Designing a minibinder against a metal-binding protein from Enterobacterales

The target is a metal-binding protein from Enterobacterales, or possibly one domain of it.

Target sequence: MKKLLLPSIIAISAFTSTAYASNHNVVEVYKTESCGCCTLWADGVKEAGFNVKVNIVSETQLMKKYQQAGVPNNLLSCHFATYQGKDLVGHIPVDSLKNIDLVNKSKSGIAVAGMPAGSLGMYAGDYKEPYQVIAFDKSGNQSLFKSYN

The binder is a minibinder of 63 residues, starting from this sequence: MIKIEKKEDVYIIDFDNGQERAVYDKKTKKITSQGSISIPELKKYLSEEEFKEISEEIVKARQ

Predicted starting complex, target first:
Amino acid sequence: MKKLLLPSIIAISAFTSTAYASNHNVVEVYKTESCGCCTLWADGVKEAGFNVKVNIVSETQLMKKYQQAGVPNNLLSCHFATYQGKDLVGHIPVDSLKNIDLVNKSKSGIAVAGMPAGSLGMYAGDYKEPYQVIAFDKSGNQSLFKSYN
Amino acid sequence: MIKIEKKEDVYIIDFDNGQERAVYDKKTKKITSQGSISIPELKKYLSEEEFKEISEEIVKARQ
């Protein structure tokens, strides 16, 4: 009579586990409102199957993101993002995002400098500029992660 | 300063030594840019026909 039961403890544990995955699996993007290529980059990452959150920031706020991340001056671009605890600068290709675990653990981020024609979000038909994904740390050390085109 | 590279199917338009960039795709008639584009300044670097075409697409992209 008092043993109508509650096997409830196991169900609570399952719900708490799912909450932790969302923050590291989100590509969190920071762009200015007028940046068209930044929007196309975020859209391309989303179409590739990533969870994407876009934050509209001022130019001053974007510059502060770069400064706080220690982005070297030669690696600046038009937007900033985070994924899997790494800082992302510019038009990072989907291939590098999928392989982000291969980035050296000592490096805090990866960058594509500028806006290379033919990179993700900077579409130029069949024309493609060569570019590099560079890994960096907050002390300004840089290394090649991967070359494209 | 503006620098324009004319490729087979695209124009690469660099502003301020590459700090801002736009790409015009001649096949799709689409502009992709990092920021706003100064239409009057472009007139100095394009033929009358190119300028009319590209400026019309810039205005469309702002809508």
């Amino acid at each position: 009579m008092k043993k109508l039961l509650l096997p409830s403890i196991i169900a609570i544990s399952a719900f708490t586990s799912t909450a932790y995955a969302s923050n590291h699996n989100v590509v969190e993007v920071y762009k200015t409102e007028s940046c068209g290529c930044c929007t196309l980059w975020a859209d391309g990452v989303k179409e590739a199957g990533f969870n994407v959150k876009v934050n509209i920031v001022s130019e001053t706020q974007l510059m502060k993101k770069y400064q706080q991340a220690g982005v070297p001056n030669n690696l600046l671009s038009c937007h900033f993002a985070t994924y899997q605890g790494k800082d992302l600068v510019g038009h990072i290709p989907v291939d590098s995002l999928k392989n982000i675990d291969l980035v050296n653990k000592s490096k805090s981020g990866i960058a594509v400098a500028g806006m290379p024609a033919g990179s993700l979000g900077m579409y130029a038909g069949d024309y493609k500029e060569p570019y590099q994904v560079i890994a960096f740390d907050k002390s300004g050390n840089q290394s090649l992660f991967k070359s494209y085109n | 300063m503006i620098k324009i590279e004319k490729k087979e199917d695209v124009y690469i338009i660099d502003f301020d030594n590459g700090q801002e960039r736009a790409v015009y795709d001649k096949k799709t008639k689409k502009i992709t840019s990092q920021g706003s584009i100064s239409i009057p300044e472009l007139k100095k670097y394009l033929s009358e026909e190119e300028f009319k075409e590209i400026s019309e697409e810039i205005v469309k992209a702002r809508q």

The site includes target G36, C37 and L40 in helices, along with loop residues that include S34, C35, C78, M115, A117, M122, A124, Y127 and E129. All structures and binding outcomes here are computed, and none has been tested by experiment. Each variant is made from the baseline, the best design so far, and compared with it.

1. Binder V23, in strand 3, rests against target M122 and A124. What follows from the substitution V to I at position 23? Result: The variant comes out ahead in the prediction and becomes the baseline. I23 keeps those contacts and also reaches target A117, while binder T32 loses touch with target M122. The extra methyl group probably helps fill this nonpolar patch.

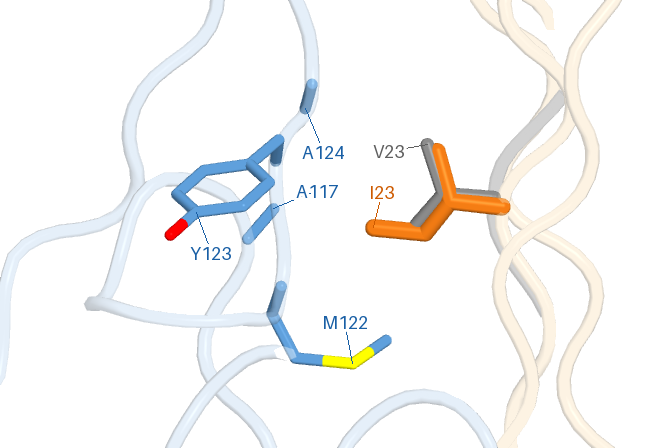
V to I at binder position 23, with the old side chain gray, the new one orange, and target A117, M122, Y123 and A124 blue. Only one of the repeated predictions is pictured each time, with dashes for its possible hydrogen bonds; some don't hold up in repeat predictions, and the text doesn't count them.

2. Binder Q19, in strand 3, only grazes target M115, while binder I23 meets target A117, M122 and A124. How does Q to L at position 19 fare together with I to V at position 23? Result: The pair comes out behind in the prediction and is dropped. L19 remains at the fringe of M115, and V23 gives up A117. Either substitution could be responsible.

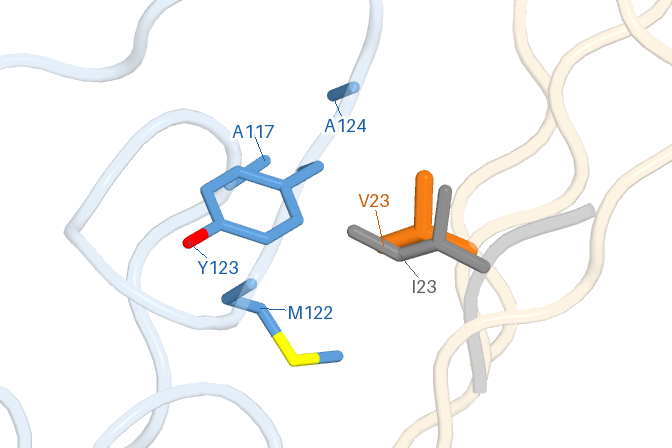
I to V at binder position 23, beside target A117, M122 and A124.

3. Binder T32, in strand 4, lies against target C37 and L40, and binder S36, in a loop, brushes target S34. What happens with T to I at position 32 and S to V at position 36? Result: The prediction puts this variant far behind, and the baseline stays. The binder has no reliable modeled placement, so new contacts cannot be read. Isoleucine may crowd the target helix, but its effect cannot be separated from the loop substitution.

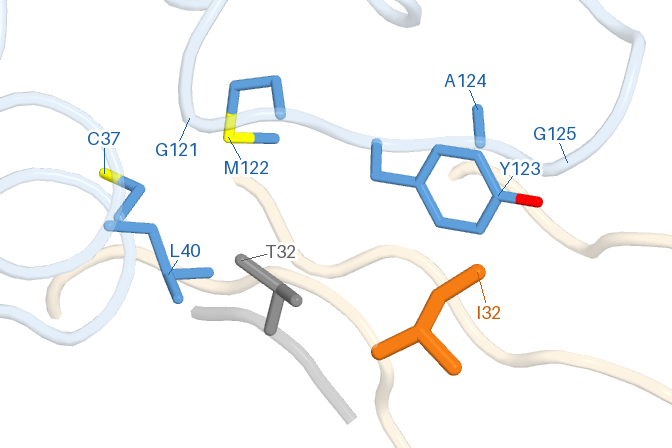
T to I at binder position 32, near target C37, L40 and M122.

4. Binder I12, in strand 2, touches target Y127, and binder D25, in strand 3, skims target G125. What comes of I to T at position 12 with D to N at position 25? Result: This combination falls far behind in the prediction and is discarded. Its position on the target is uncertain. A smaller, more polar side chain may cover the tyrosine ring poorly, though losing the aspartate's charge could also matter.

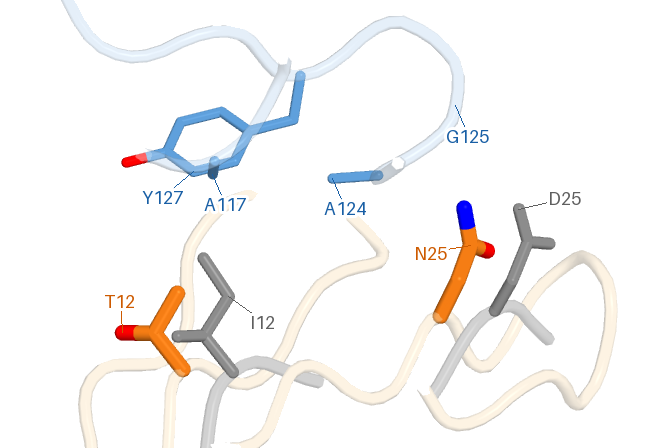
I to T at binder position 12 and D to N at position 25, near target A124, G125 and Y127.

5. Binder Q19 has only a glancing contact with target M115. What is the effect of Q to F at position 19? Result: The variant comes out behind in the prediction, so Q19 stays. F19 reaches target L76, and binder T32 regains target M122, yet these contacts bring no net benefit. A polar side chain may better suit this edge of the interface.

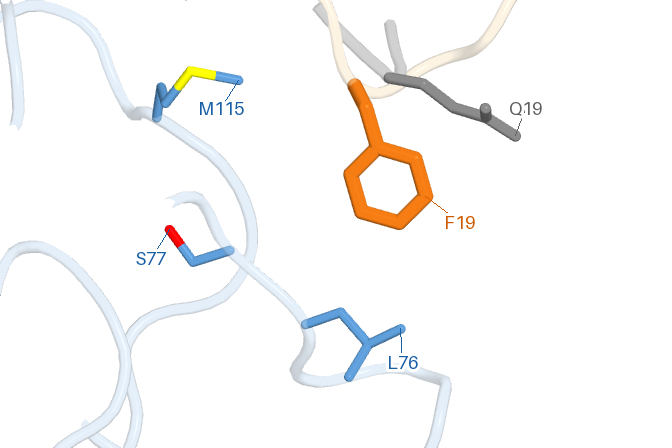
Q to F at binder position 19, near target L76, S77 and M115.

6. Binder T32 sits against target C37 and L40. How does T to R at position 32 compare? Result: Arginine comes out far behind in the prediction and is not kept. No dependable bound arrangement emerges. A long, charged side chain is probably hard to accommodate among these nonpolar neighbors.

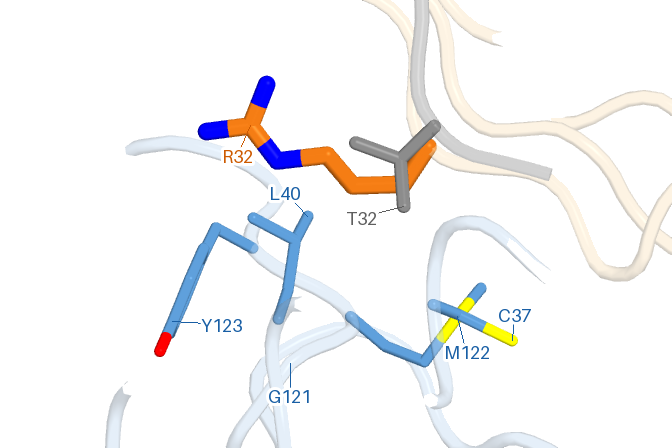
T to R at binder position 32, near target C37, L40 and M122.

7. Binder Q34, in the loop after strand 4, contacts target C78 and M115 in the baseline. What does Q to N at position 34 do? Result: The prediction places the variant ahead, and N34 joins I23 in the baseline. Asparagine touches the same target residues, so the contacts alone do not explain the gain. The same amide on a shorter side chain may fit the space more comfortably.

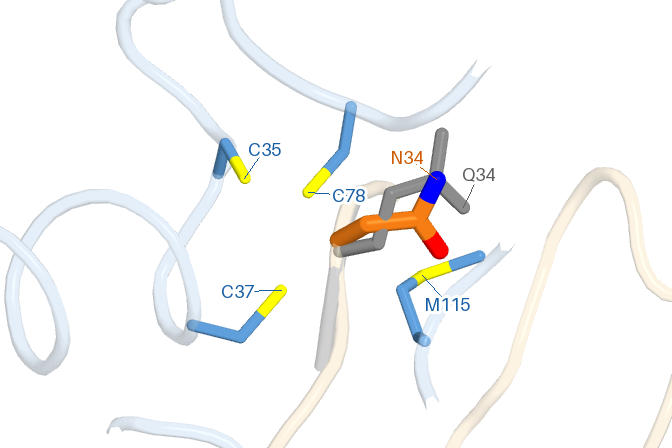
Q to N at binder position 34, among target C35, C37, C78 and M115.

8. Binder E20, in strand 3, brushes target M115, and binder S36 brushes target S34. What follows from E to Q at position 20 with S to N at position 36? Result: Together they come out ahead in the prediction, and both enter the baseline. Their contacts remain as faint as before. Removing a negative charge might ease repulsion from acidic target residues, but this variant cannot assign the credit.

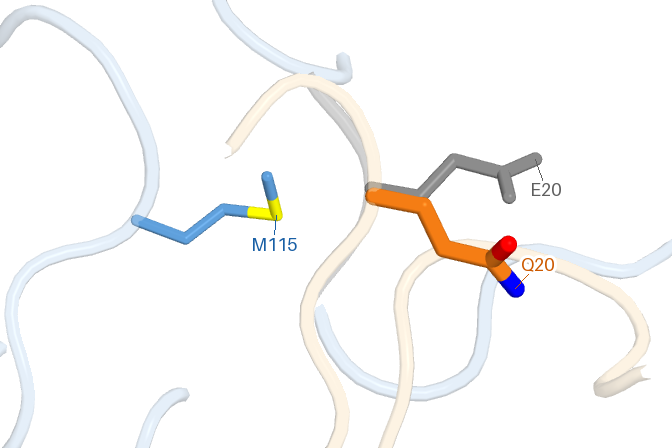
E to Q at binder position 20, beside target M115.

9. Binder S33, in strand 4, hydrogen-bonds through its backbone to the backbone of target G36 and C37. How does S to G at position 33 fare? Result: Glycine lands far behind in the prediction, and the baseline is unchanged. The hydrogen bonds give way to faint contact, and binder N34 loses target C78 and M115. Glycine's flexibility may unsettle the strand and the loop that follows.

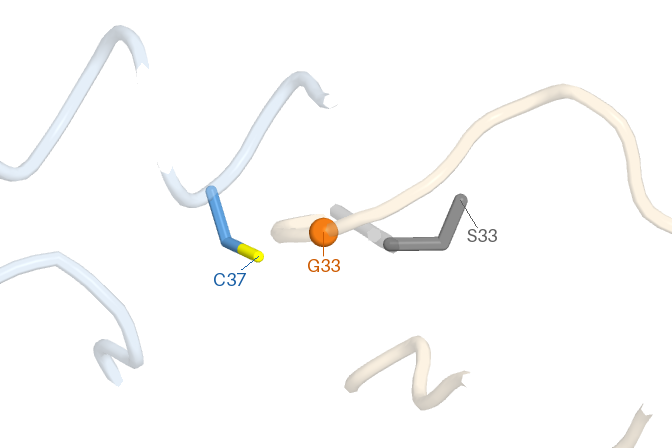
S to G at binder position 33, beside target C37.

10. Binder S33 meets target G36 and C37 backbone to backbone. What about S to L at position 33? Result: This variant also comes out far behind in the prediction, so serine stays. L33 preserves the hydrogen bonds, leaving the loss unexplained by contacts. Serine's small polar side chain may support the local shape in a way that neither leucine nor glycine does.

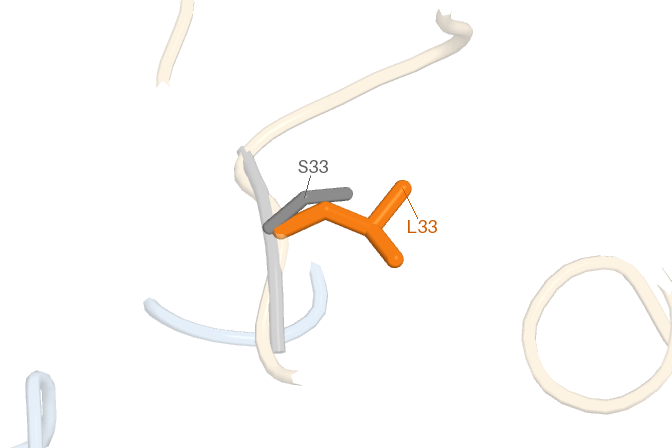
S to L at binder position 33, with no target residue close enough to be drawn.

11. Binder Q19 grazes target M115, and binder G35, in the loop, lightly touches target S34 and C35. What happens with Q to P at position 19 and G to Y at position 35? Result: The pair trails the baseline in the prediction and is set aside. P19 settles against target L76, S77 and M115, while Y35 only skims target S34. Proline removes a backbone NH from the strand and tyrosine restricts the loop, so either could offset the added contact.

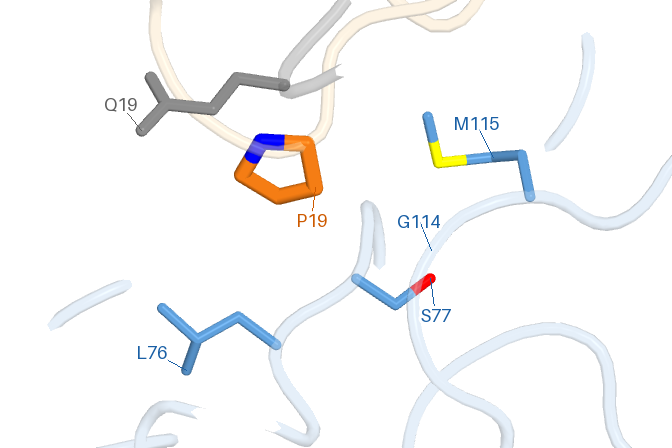
Q to P at binder position 19, near target L76, S77 and M115.

12. Binder T32 rests on target C37 and L40. What does T to V at position 32 change? Result: The variant comes out about level in the prediction, and the baseline keeps threonine. V32 holds those contacts and adds target M122. Valine has nearly the shape of threonine, suggesting that compact size matters more here than the hydroxyl group.

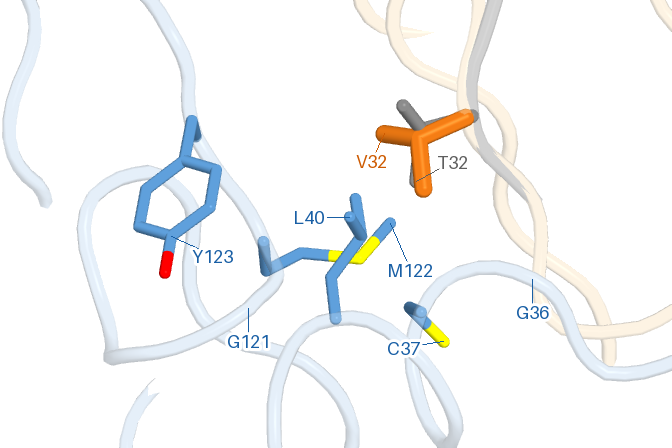
T to V at binder position 32, near target C37, L40 and M122.

13. Binder T32 touches target C37 and L40, while binder S33 bonds to the backbone of target G36 and C37. How do T to V at position 32 and S to G at position 33 behave together? Result: In the prediction they come out far behind, and neither is kept. V32 retains only L40, G33 has no consistent contact, and binder N34 loses target C78 and M115. Given how each substitution fares alone, glycine is the likely cause.

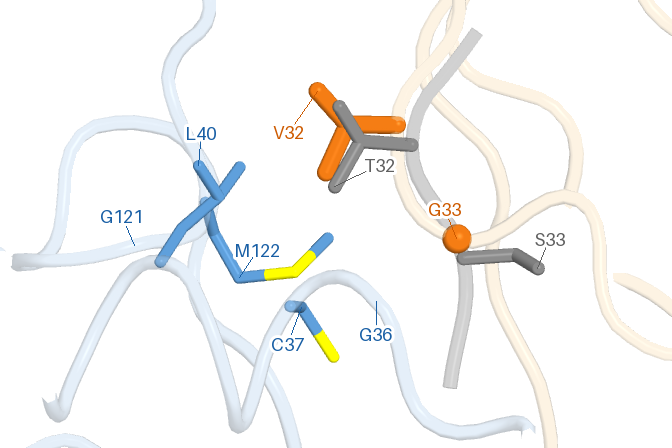
T to V at binder position 32 and S to G at position 33, near target G36, C37 and L40.

14. Binder N34 nestles against target C78 and M115. What comes of N to H at position 34? Result: Histidine finishes far behind in the prediction, so N34 stays. H34 keeps those contacts and adds target C35, but the contacts do not account for the drop. Since asparagine also outperforms glutamine, this cysteine-rich spot may have little room for a larger side chain.

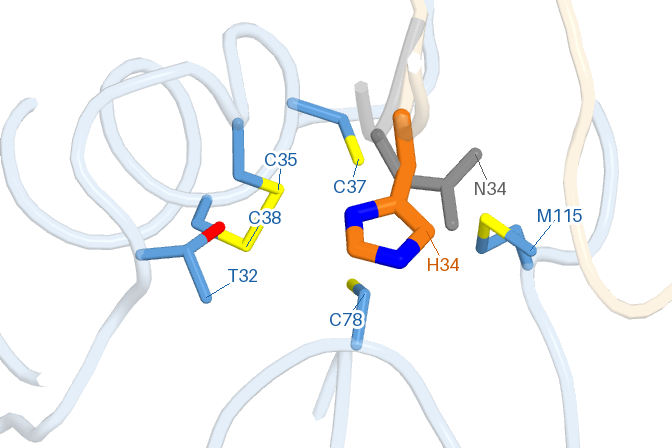
N to H at binder position 34, among target C35, C37, C78 and M115.

15. Binder Q20 skims target M115, and binder G35 skims target S34 and C35. What is the effect of Q to Y at position 20 with G to Y at position 35? Result: The variant comes out behind in the prediction and is dropped. Y20 gains a hydrogen bond to target E59, while Y35 has just a faint contact with target S34. The new bond may not repay the cost of adding bulky rings, though which substitution hurts is unresolved.

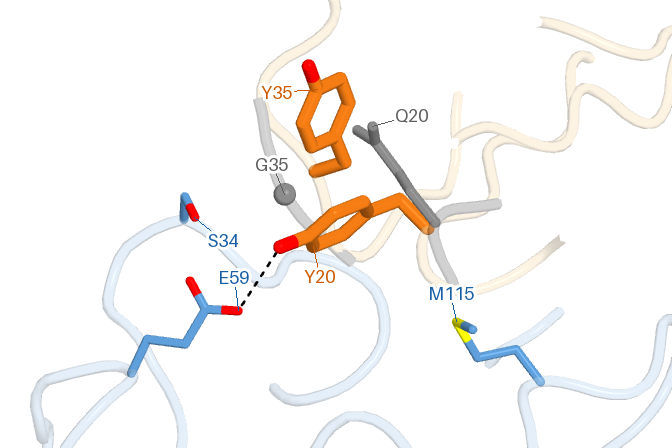
Q to Y at binder position 20 and G to Y at position 35, near target S34, E59 and M115.

16. Binder N36 lightly touches target S34. What happens with N to S at position 36, restoring the starting residue? Result: The prediction is essentially unchanged, and N36 remains in the baseline. Serine makes the same faint contact, and binder D9 now lies near the like-charged target D126. This points to Q20 as the likelier source of the gain in variant 8.

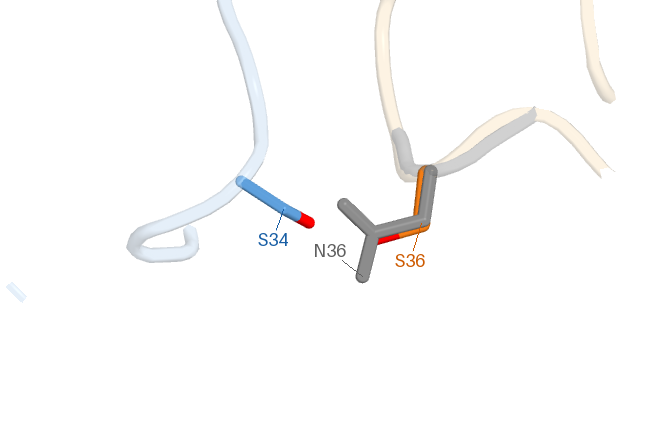
N to S at binder position 36, beside target S34.

17. Binder I23 contacts target A117, M122 and A124. How does I to V at position 23 fare in this baseline? Result: The two designs come out about even in the prediction, and I23 is retained. V23 loses A117, but binder I12 picks it up, which may compensate. The advantage of isoleucine in variant 1 therefore seems to depend on the surrounding design.

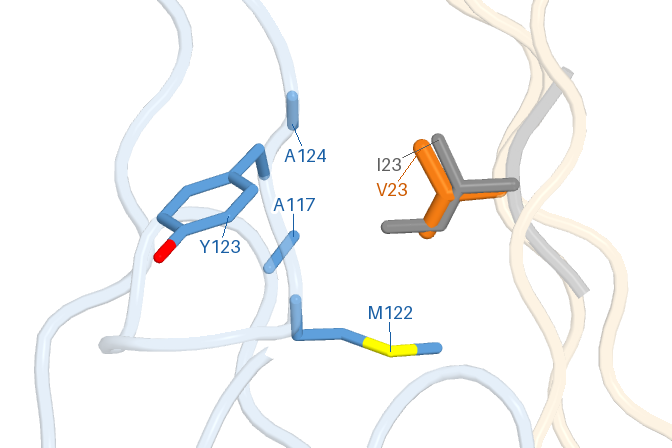
I to V at binder position 23, near target A117, M122 and A124.

18. Binder S33 bonds to the backbone of target G36 and C37, and binder G35 brushes target S34 and C35. What follows from S to G at position 33 with G to Y at position 35? Result: The prediction leaves the pair far behind, and the baseline stands. G33 keeps the backbone bonds this time, while Y35 adds one to target S34 and leans on target G36. However, binder T32 loses target C37, and binder N34 loses target C78 and M115. Every variant with G33 loses these N34 contacts, suggesting that glycine disturbs the neighboring loop.

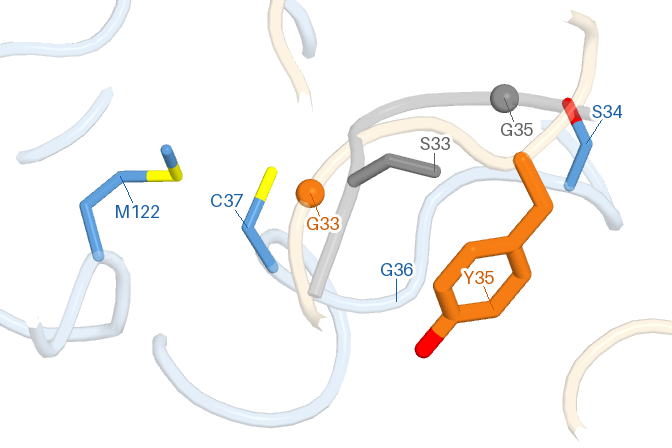
S to G at binder position 33 and G to Y at position 35, near target S34, G36 and C37.

The best design overall is variant 8, which carries E to Q at position 20, V to I at position 23, Q to N at position 34 and S to N at position 36. It comes out far ahead of the start in the prediction, with a confidently modeled interface.

Final sequence: MIKIEKKEDVYIIDFDNGQQRAIYDKKTKKITSNGNISIPELKKYLSEEEFKEISEEIVKARQ

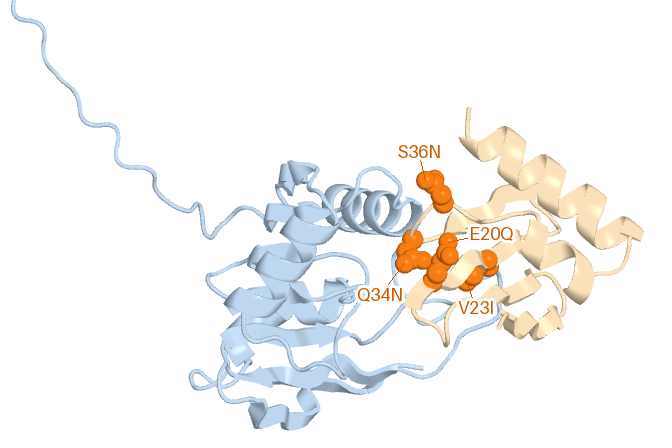
The whole final complex, with the target pale blue, the binder pale orange, and side chains that differ from the start as orange spheres.

Against this target, the predictions favor a compact run of binder residues at positions 32 to 34. They favor threonine or valine at 32 against target C37 and L40, serine at 33 with its backbone bonded to target G36 and C37, and asparagine at 34 against target C78 and M115. Isoleucine or valine at binder position 23 suits the nonpolar patch around target M122 and A124. At the edge, glutamine appears preferable at binder positions 19 and 20, while serine and asparagine both serve at 36.

The modeled interface also rests on binder R21, which contacts target M115 and M122, hydrogen-bonds to the M115 backbone and forms a salt bridge with target E129. Binder K7 and I12 cover target Y127, and binder V10 meets target A124. None of these is varied alone, so their importance is inferred mainly from the structure.

The predictions disfavor arginine at binder position 32, glycine or leucine at 33, histidine at 34 and phenylalanine at 19. Isoleucine at 32, threonine at 12 and tyrosine at 35 also call for caution, although each appears only alongside another substitution. Overall, the predictions favor close fit from modest side chains over extra contacts from bulky ones.